The target was a DUF4440 domain-containing protein from Thermomonosporaceae.

Target sequence: MNPDSFDIYRLLPFSRDDFAAAADLAQRFTAAYGTYRFDEDPKVYVDRLGGMVTEELRAELARGASAPGLLDERRQEQVVAAGTATLDRIRDVENNSVIFLVTGQQRVTRSGEEAQERRQYAVTVSRDGGSWRVYAFEPADVGQAGDTG

Starting nanobody, numbered sequentially along the chain: QVQLVESGGGLVQTGDSLRLSCAASGRDFEDFIMGWFRQAPGKERELVAAIIMSIGRTYYADFAKGRFTISRDNAKNMLYLRMSSLKPEDTAVYYCAAVYPGFFFGRAEDYKYWGQGTQVTVSS

This is the structural model for those sequences.
């Protein structure tokens, strides 16, 4: 094989542009997931994520974001969070999905005190109707082996 | 106001099974991510398993996969951890923990509400 003529994307289920779009989505979702304010309507937060995710994941996010106890805690502490994301690597490529490892970083102010934190996530994006959607999002050091679901 | 009480710990032999229970009280129990953590002597608390209570999606640390099962009963406000094929290295205090969904849930510092723990000792 001539290295100058080798095109890895011809051996994969997705084009270069497909991978670029999927990677961009994984990063944008991770950053957006970690970005919220105590004084923001949870519907606005969910709508910001909604175009990036599958309907099933949207329903999960909506339920979690609307939890009254969460909203009360964030209001009491005046929480403002700003998320960023860095693409680390691809973990897996399947016929209709890609799993990215993404480092999410969040700068959070709680009761006037700022902290920074980072975690690596596994972000699964899947092809749906010619476009990518985030299908699953979980910490990279744990995995799903569920009793249900 | 959330209260968590663990039970079911004890002394068992290598290879045995054991089921831990966590009784939860308070409102919005099904809105939590709940987890089991363990702390061996001289070590930090580490995640064993977590579950999104509303939908039942589960997550496991590598050492727990294939041996431990987290489950819940929302009608009874109960969380369970079934541990099988127990080894001496599973000896630890096991804690039940809860937090509302957020950016992080994989480490002990991500959780707000804690039980007092139950001891599991696995002898050779």
């Amino acid at each position: 094989m001539n290295p100058d003529s080798f095109d890895i994307y011809r051996l994969l289920p997705f084009s270069r542009d497909d991978f670029a779009a999927a990677a961009d989505l994984a990063q944008r979702f991770t950053a957006a997931y970690g970005t919220y304010r105590f004084d923001e309507d949870p519907k606005v937060y969910v709508d910001r994520l909604g175009g990036m995710v599958t309907e099933e994941l949207r329903a999960e996010l909506a339920r979690g974001a609307s939890a009254p106890g969460l909203l009360d805690e964030r209001r009491q502490e005046q929480v403002v969070a700003a998320g960023t994301a860095t693409l680390d690597r691809i973990r897996d490529v399947e016929n209709n999905s890609v799993i990215f490892l993404v480092t999410g970083q969040q700068r959070v102010t709680r009761s006037g005190e700022e902290a920074q934190e980072r975690r690596q996530y596994a972000v699964t994006v899947s092809r749906d109707g010619g476009s990518w959607r985030v299908y699953a999002f979980e910490p990279a050091d744990v995995g799903q082996a569920g009793d249900t679901g | 106001q959330v209260q968590l009480v663990e039970s079911g710990g004890g002394l068992v032999q290598t290879g045995d099974s054991l089921r831990l229970s966590c009784a939860a009280s308070g409102r919005d129990f099904e809105d939590f991510i709940m987890g089991w953590f363990r702390q061996a002597p001289g070590k930090e608390r580490e995640l064993v398993a977590a579950i999104i209570m509303s939908i039942g999606r589960t997550y496991y640390a590598d050492f727990a996969k294939g041996r431990f099962t987290i489950s819940r009963d929302n009608a009874k406000n109960m969380l369970y951890l079934r541990m099988s094929s127990l080894k001496p290295e599973d000896t630890a205090v096991y804690y039940c923990a809860a937090v509302y969904p957020g950016f992080f849930f994989g480490r002990a510092e991500d959780y707000k509400y804690w039980g007092q723990g139950t001891q599991v000792t696995v002898s050779s």

All structures and effects on binding came from computational predictions, and none was measured.

The first mutant, with T58S and Y100L in the binder, was predicted to weaken binding sharply relative to the start. In CDR2, Ser58 traded threonine's hydrogen bond to the target's Gly146 backbone for a backbone bond with Ala145. In CDR3, Tyr100 had covered the target's Ala67, Gly69, Leu70 and Glu73, whereas leucine reached only Gly69 and Leu70. The shorter reach may have mattered, although the binder also lost polar links from Glu109 and Tyr113.

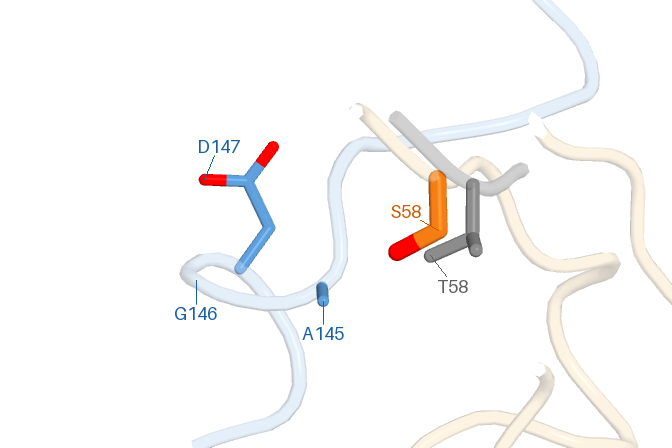
T58S near target Ala145, Gly146 and Asp147, with the old side chain gray, the new one orange and target residues blue. Here and below, any dashes link polar atoms that lie close in one sampled model; some don't hold up in repeat predictions, and the text doesn't count them.

The bottom line on D28S with Y59A was much poorer predicted binding. Position 28 in CDR1 had only grazed the target, but Tyr59 in CDR2 had rested on target Glu138 and Val142. Alanine lost both contacts, and the binder's framework residues Tyr60 and Lys65 let go of target Gly143, suggesting that the ring helped anchor this loop.

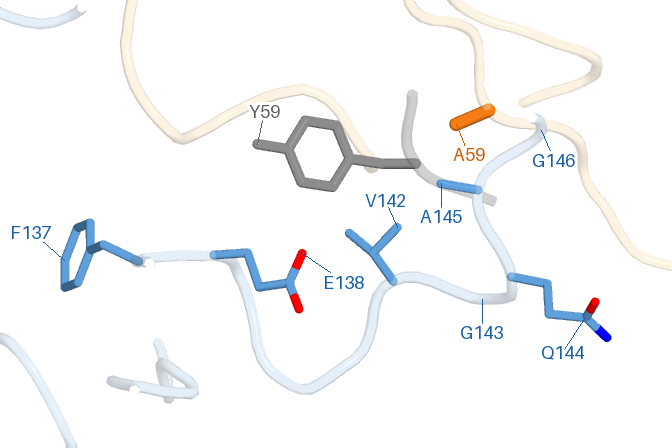
Y59A beside target Glu138, Val142 and Gly143.

Our model estimated that R57N with R107S diminished binding. Arg57 in CDR2 had formed a salt bridge with target Glu60, which the short, neutral asparagine could not replace. Ser107 in CDR3 removed a positive charge from beside target Arg119, but gave up the packing there too.

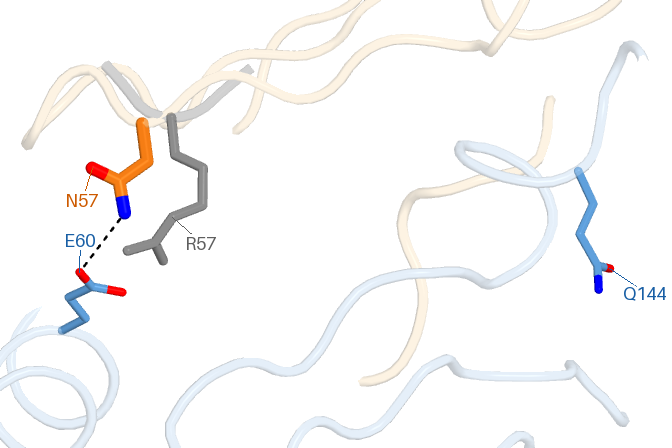
R57N with target Glu60 and Gln144.

With I55A and Y113F, the interaction was predicted to be disfavoured. Ala55 in CDR2 still touched target Glu60. Phe113 in CDR3 lacked the hydroxyl that had bonded to target Glu73, and the binder's Tyr100 lost that glutamate as well, a possible source of the decline.

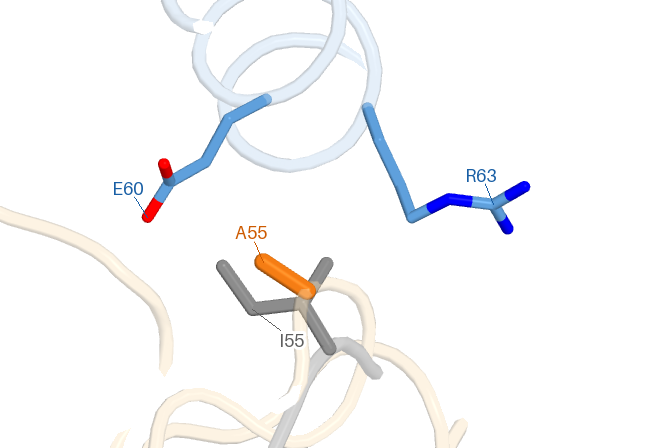
I55A near target Glu60 and Arg63.

Computationally, the mutant carrying G102L and F104Y in CDR3 bound unfavourably compared with the best design so far, still the start. Leu102 kept glycine's backbone bond to target Tyr33 and added packing that included Gly64 and Leu70. However, Tyr104 gained target Tyr33 while losing Glu117 and Arg118, and the binder's Phe103 shed contacts. The enlarged side chains may have crowded their neighbour.

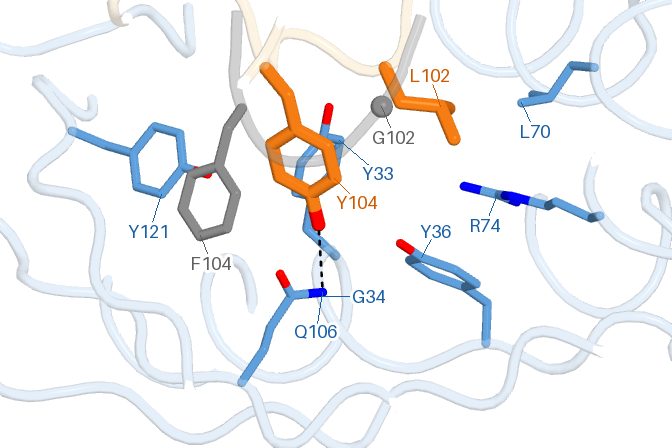
G102L and F104Y around target Tyr33, Leu70 and Tyr121.

R57A and Y59H in the binder were predicted to weaken binding severely. The model could not place this mutant reliably, leaving no new contacts to interpret. The edits removed both the charge that had paired with target Glu60 and the tyrosine that had covered Glu138 and Val142.

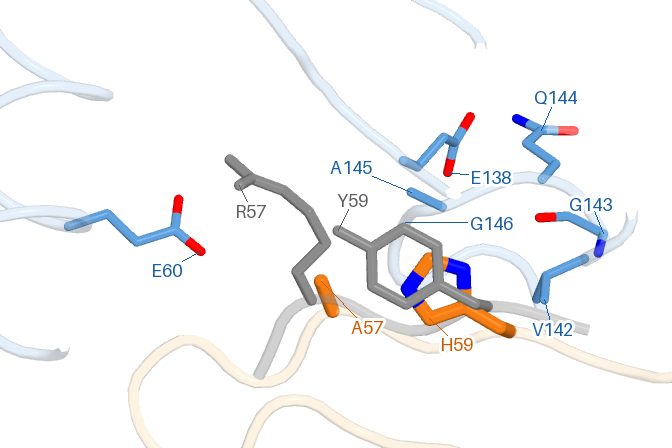
R57A and Y59H with target Glu60, Glu138 and Val142.

For F103W with G106S, both in CDR3, the result was improved predicted binding, and this mutant became the best design so far. Trp103 retained phenylalanine's packing on target Tyr33, Gly34, Gln106 and Tyr121. Where glycine had made no lasting contact, the binder's Ser106 lay against target Pro139 and hydrogen-bonded to Asp141. That bond offered a plausible explanation, but neither edit was tested alone.

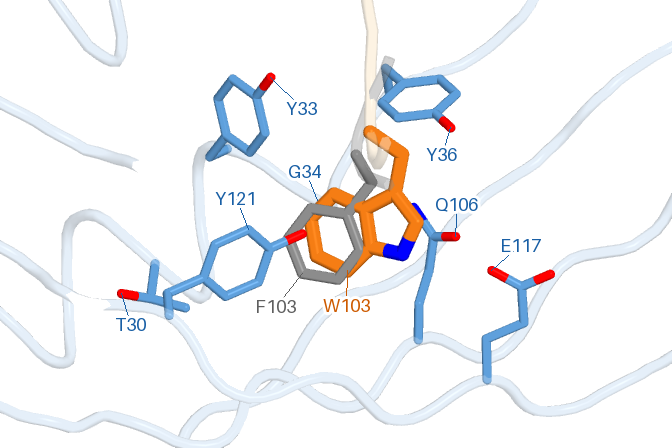
F103W among target Tyr33, Gly34, Gln106 and Tyr121.

The model estimated that Y100H with W103F reduced binding. His100 lost tyrosine's contact with target Glu73. The binder shifted, with Phe103 leaving target Tyr121 for Glu60 and Phe137 while staying on Tyr33, and its Glu109 lost the salt bridge to target Arg119.

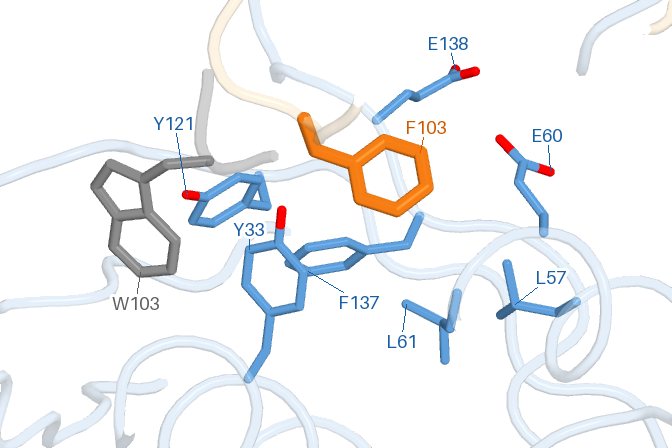
W103F with target Tyr33, Glu60, Tyr121 and Phe137, the old binder laid onto the new pose.

Under F104V and S106L, the modelled interaction was strongly disfavoured. Val104 kept target Arg119 but lost the phenylalanine's contact with Tyr121. Leu106 lay against target Pro139 and Val142, yet had no hydroxyl for Asp141, so added hydrophobic contact may have been a poor exchange for the hydrogen bond.

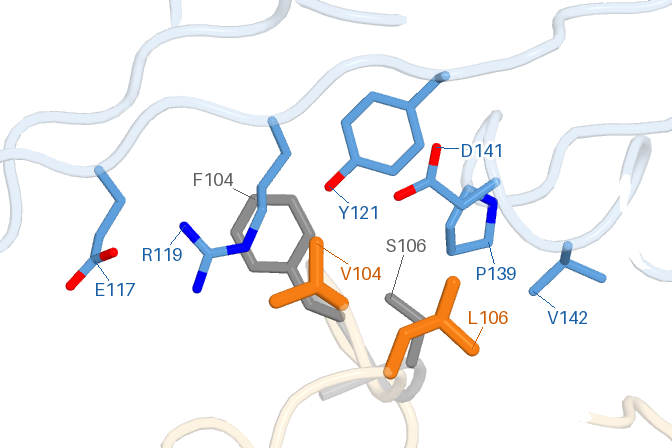
F104V and S106L near target Arg119, Tyr121, Pro139 and Asp141.

In the calculations, the binder carrying G56F and S106W bound far less well than the best design so far. Phe56 in CDR2 reached the target's terminal Gly149. Trp106 spread across target Arg119, Tyr121 and Pro139 but forfeited the bond to Asp141. Bulk at either position may have been hard to accommodate.

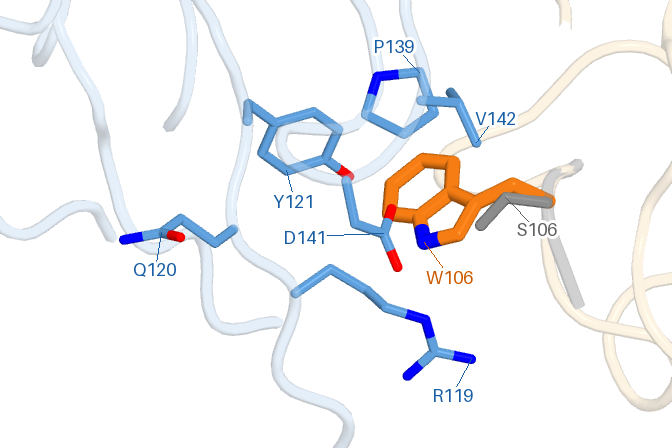
S106W with target Arg119, Tyr121, Pro139 and Asp141.

Y59P and Y100H in the binder were expected to weaken binding greatly, and no dependable pose emerged. Both tyrosines had supplied broad contacts, Tyr59 with target Glu138 and Val142, and Tyr100 with Gly69, Leu70 and Glu73. Proline could also have distorted the binder's backbone.

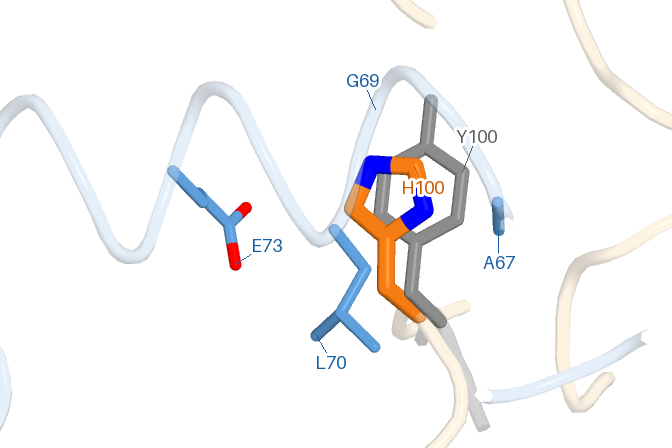
Y100H beside target Gly69, Leu70 and Glu73.

The bottom line on W103F with F104I was better predicted binding, making this the best design so far. Phe103 left tryptophan's site by target Tyr121 for a largely hydrophobic pocket of Tyr33, Leu57, Glu60, Leu61 and Phe137, and its backbone bonded to Tyr33. Ile104 also met target Tyr33, giving up Arg119 and Tyr121. Since W103F had fared worse alongside Y100H, its value probably depended on the surrounding residues.

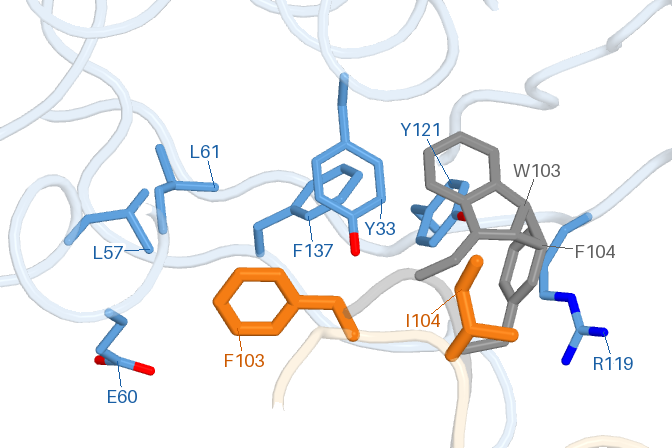
W103F and F104I with target Tyr33, Leu57, Leu61 and Phe137, the old binder laid onto the new pose.

Our model estimated that G56T with P101L lowered binding. Thr56 made no lasting contact, and Leu101 in CDR3 kept target Arg63 and Gly64 but lost Ala67. These small changes explained little, though proline's rigidity may have helped shape the loop.

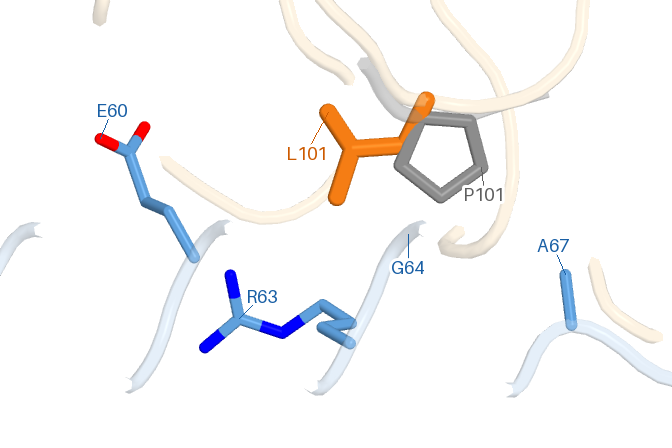
P101L near target Arg63, Gly64 and Ala67.

With I55A and Y59Q, the interaction was predicted to be heavily disfavoured. Position 55 only brushed the target before and after. Gln59 held target Val142 but lost Glu138 and Gln144, again pointing to a need for tyrosine's broad ring. The binder's Phe103 also lost its backbone bond to target Tyr33.

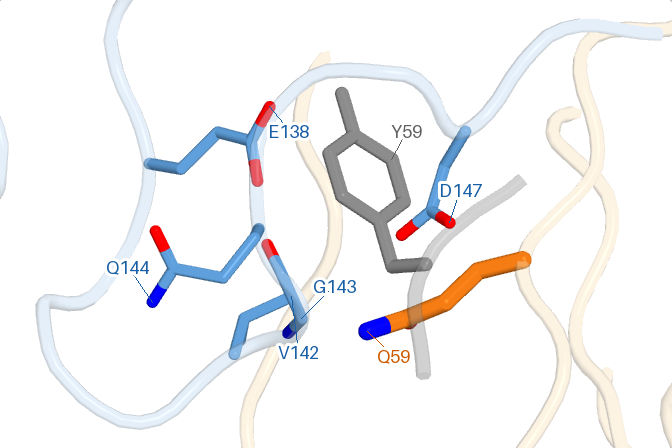
Y59Q with target Glu138, Val142 and Gln144.

Computationally, the mutant carrying D31Q and F103Y bound much more poorly than the best design so far. Gln31 in CDR1 gained target Ala67, but Tyr103 left the pocket and merely skimmed target Tyr33, Tyr36 and Arg74. Burying a hydroxyl among leucines was probably costly, and new CDR1 contacts did not compensate.

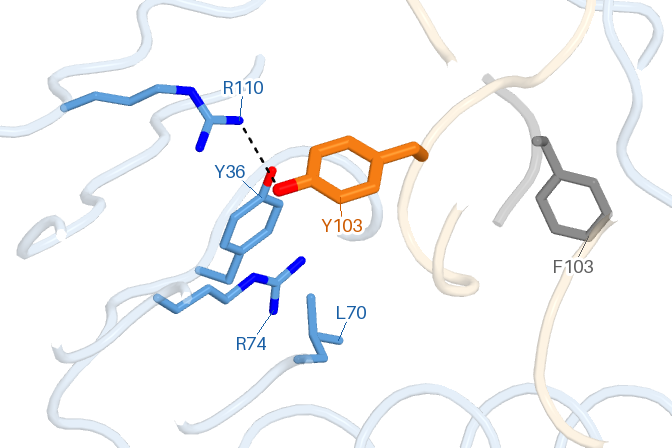
F103Y near target Tyr36, Leu70 and Arg74, the old binder laid onto the new pose.

D28T and G102I in the binder were predicted to strengthen binding, and both were carried into the new best design so far. Position 28 stayed clear of the target. Gly102 had hardly touched target Tyr33, whereas isoleucine settled against Gly64 and Leu70, the likelier source of the gain. Leucine here had been part of a poorer mutant, so side-chain shape or a different neighbour at 104 may have mattered.

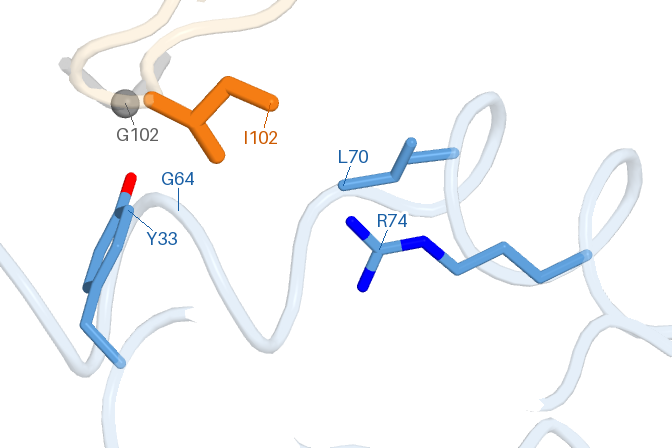
G102I with target Tyr33, Gly64 and Leu70.

For I55K with R57S, the result was poorer predicted binding. Lys55 formed new salt bridges with target Glu56 and Glu60, while Ser57 lost arginine's bridge to Glu60 and the binder's Ile102 slipped off target Leu70. Moving the positive charge along CDR2 apparently did not replace Arg57.

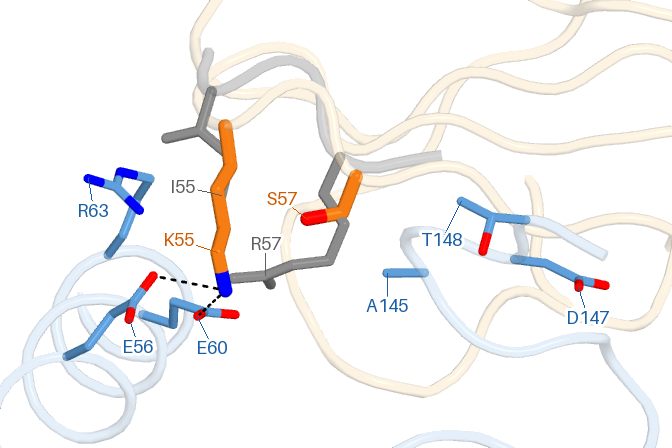
I55K and R57S near target Glu56 and Glu60.

The model estimated that F103L with S106Q greatly diminished binding. Leu103 stayed in the pocket but lost target Glu60 and the backbone bond to Tyr33, and Gln106 lost serine's bond to target Asp141. The binder shifted, pulling its Tyr59 off target Glu138 and Gln144.

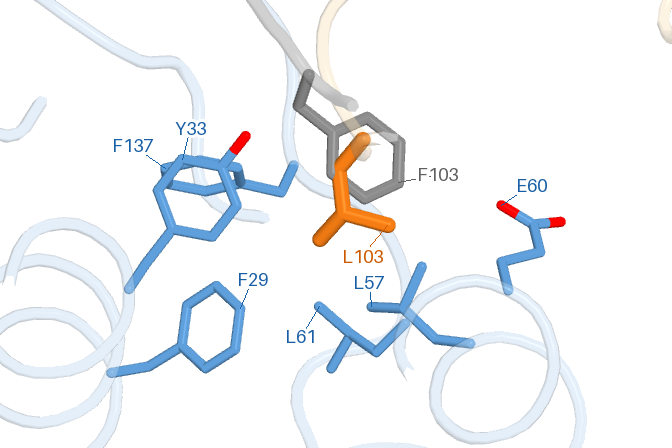
F103L among target Tyr33, Leu57, Leu61 and Phe137.

The best design overall carried D28T, G102I, F104I and G106S, with Phe103 restored. It was predicted to bind far better than the start, with a confidently modelled interface.

Final sequence: QVQLVESGGGLVQTGDSLRLSCAASGRTFEDFIMGWFRQAPGKERELVAAIIMSIGRTYYADFAKGRFTISRDNAKNMLYLRMSSLKPEDTAVYYCAAVYPIFIFSRAEDYKYWGQGTQVTVSS

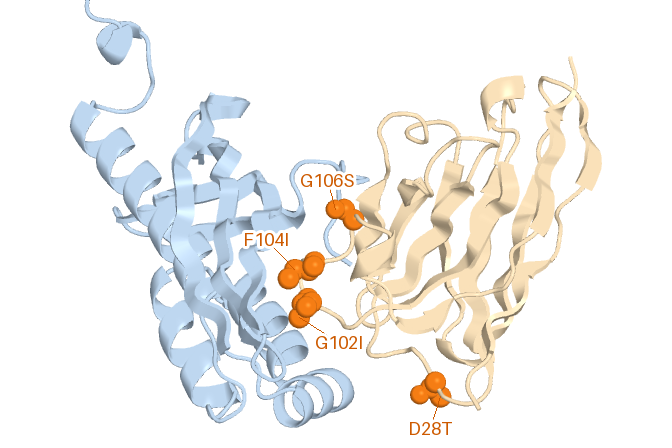
The final complex, with the target pale blue, the binder pale orange and side chains that differ from the start as orange spheres.

Although paired edits left individual contributions uncertain, the predictions favoured a hydrophobic CDR3 tip against the target's helices. That meant Phe103 in the pocket of target Tyr33, Leu57, Leu61 and Phe137, Ile102 on target Gly64 and Leu70, and isoleucine at 104, with Pro101 and Tyr100 alongside. They also favoured a small hydrogen-bonding residue at binder position 106, serine, facing target Asp141.

Around this core, the preferred design kept Tyr59 on target Glu138 and Val142, and matched charges: its Arg57 with target Glu60, its Lys112 with target Glu73, and its Glu109 and Asp110 with target Arg119. The predictions argued against replacing the binder's Tyr59 or Tyr100, removing the charge at 57, putting tyrosine or leucine at 103, or enlarging Ser106.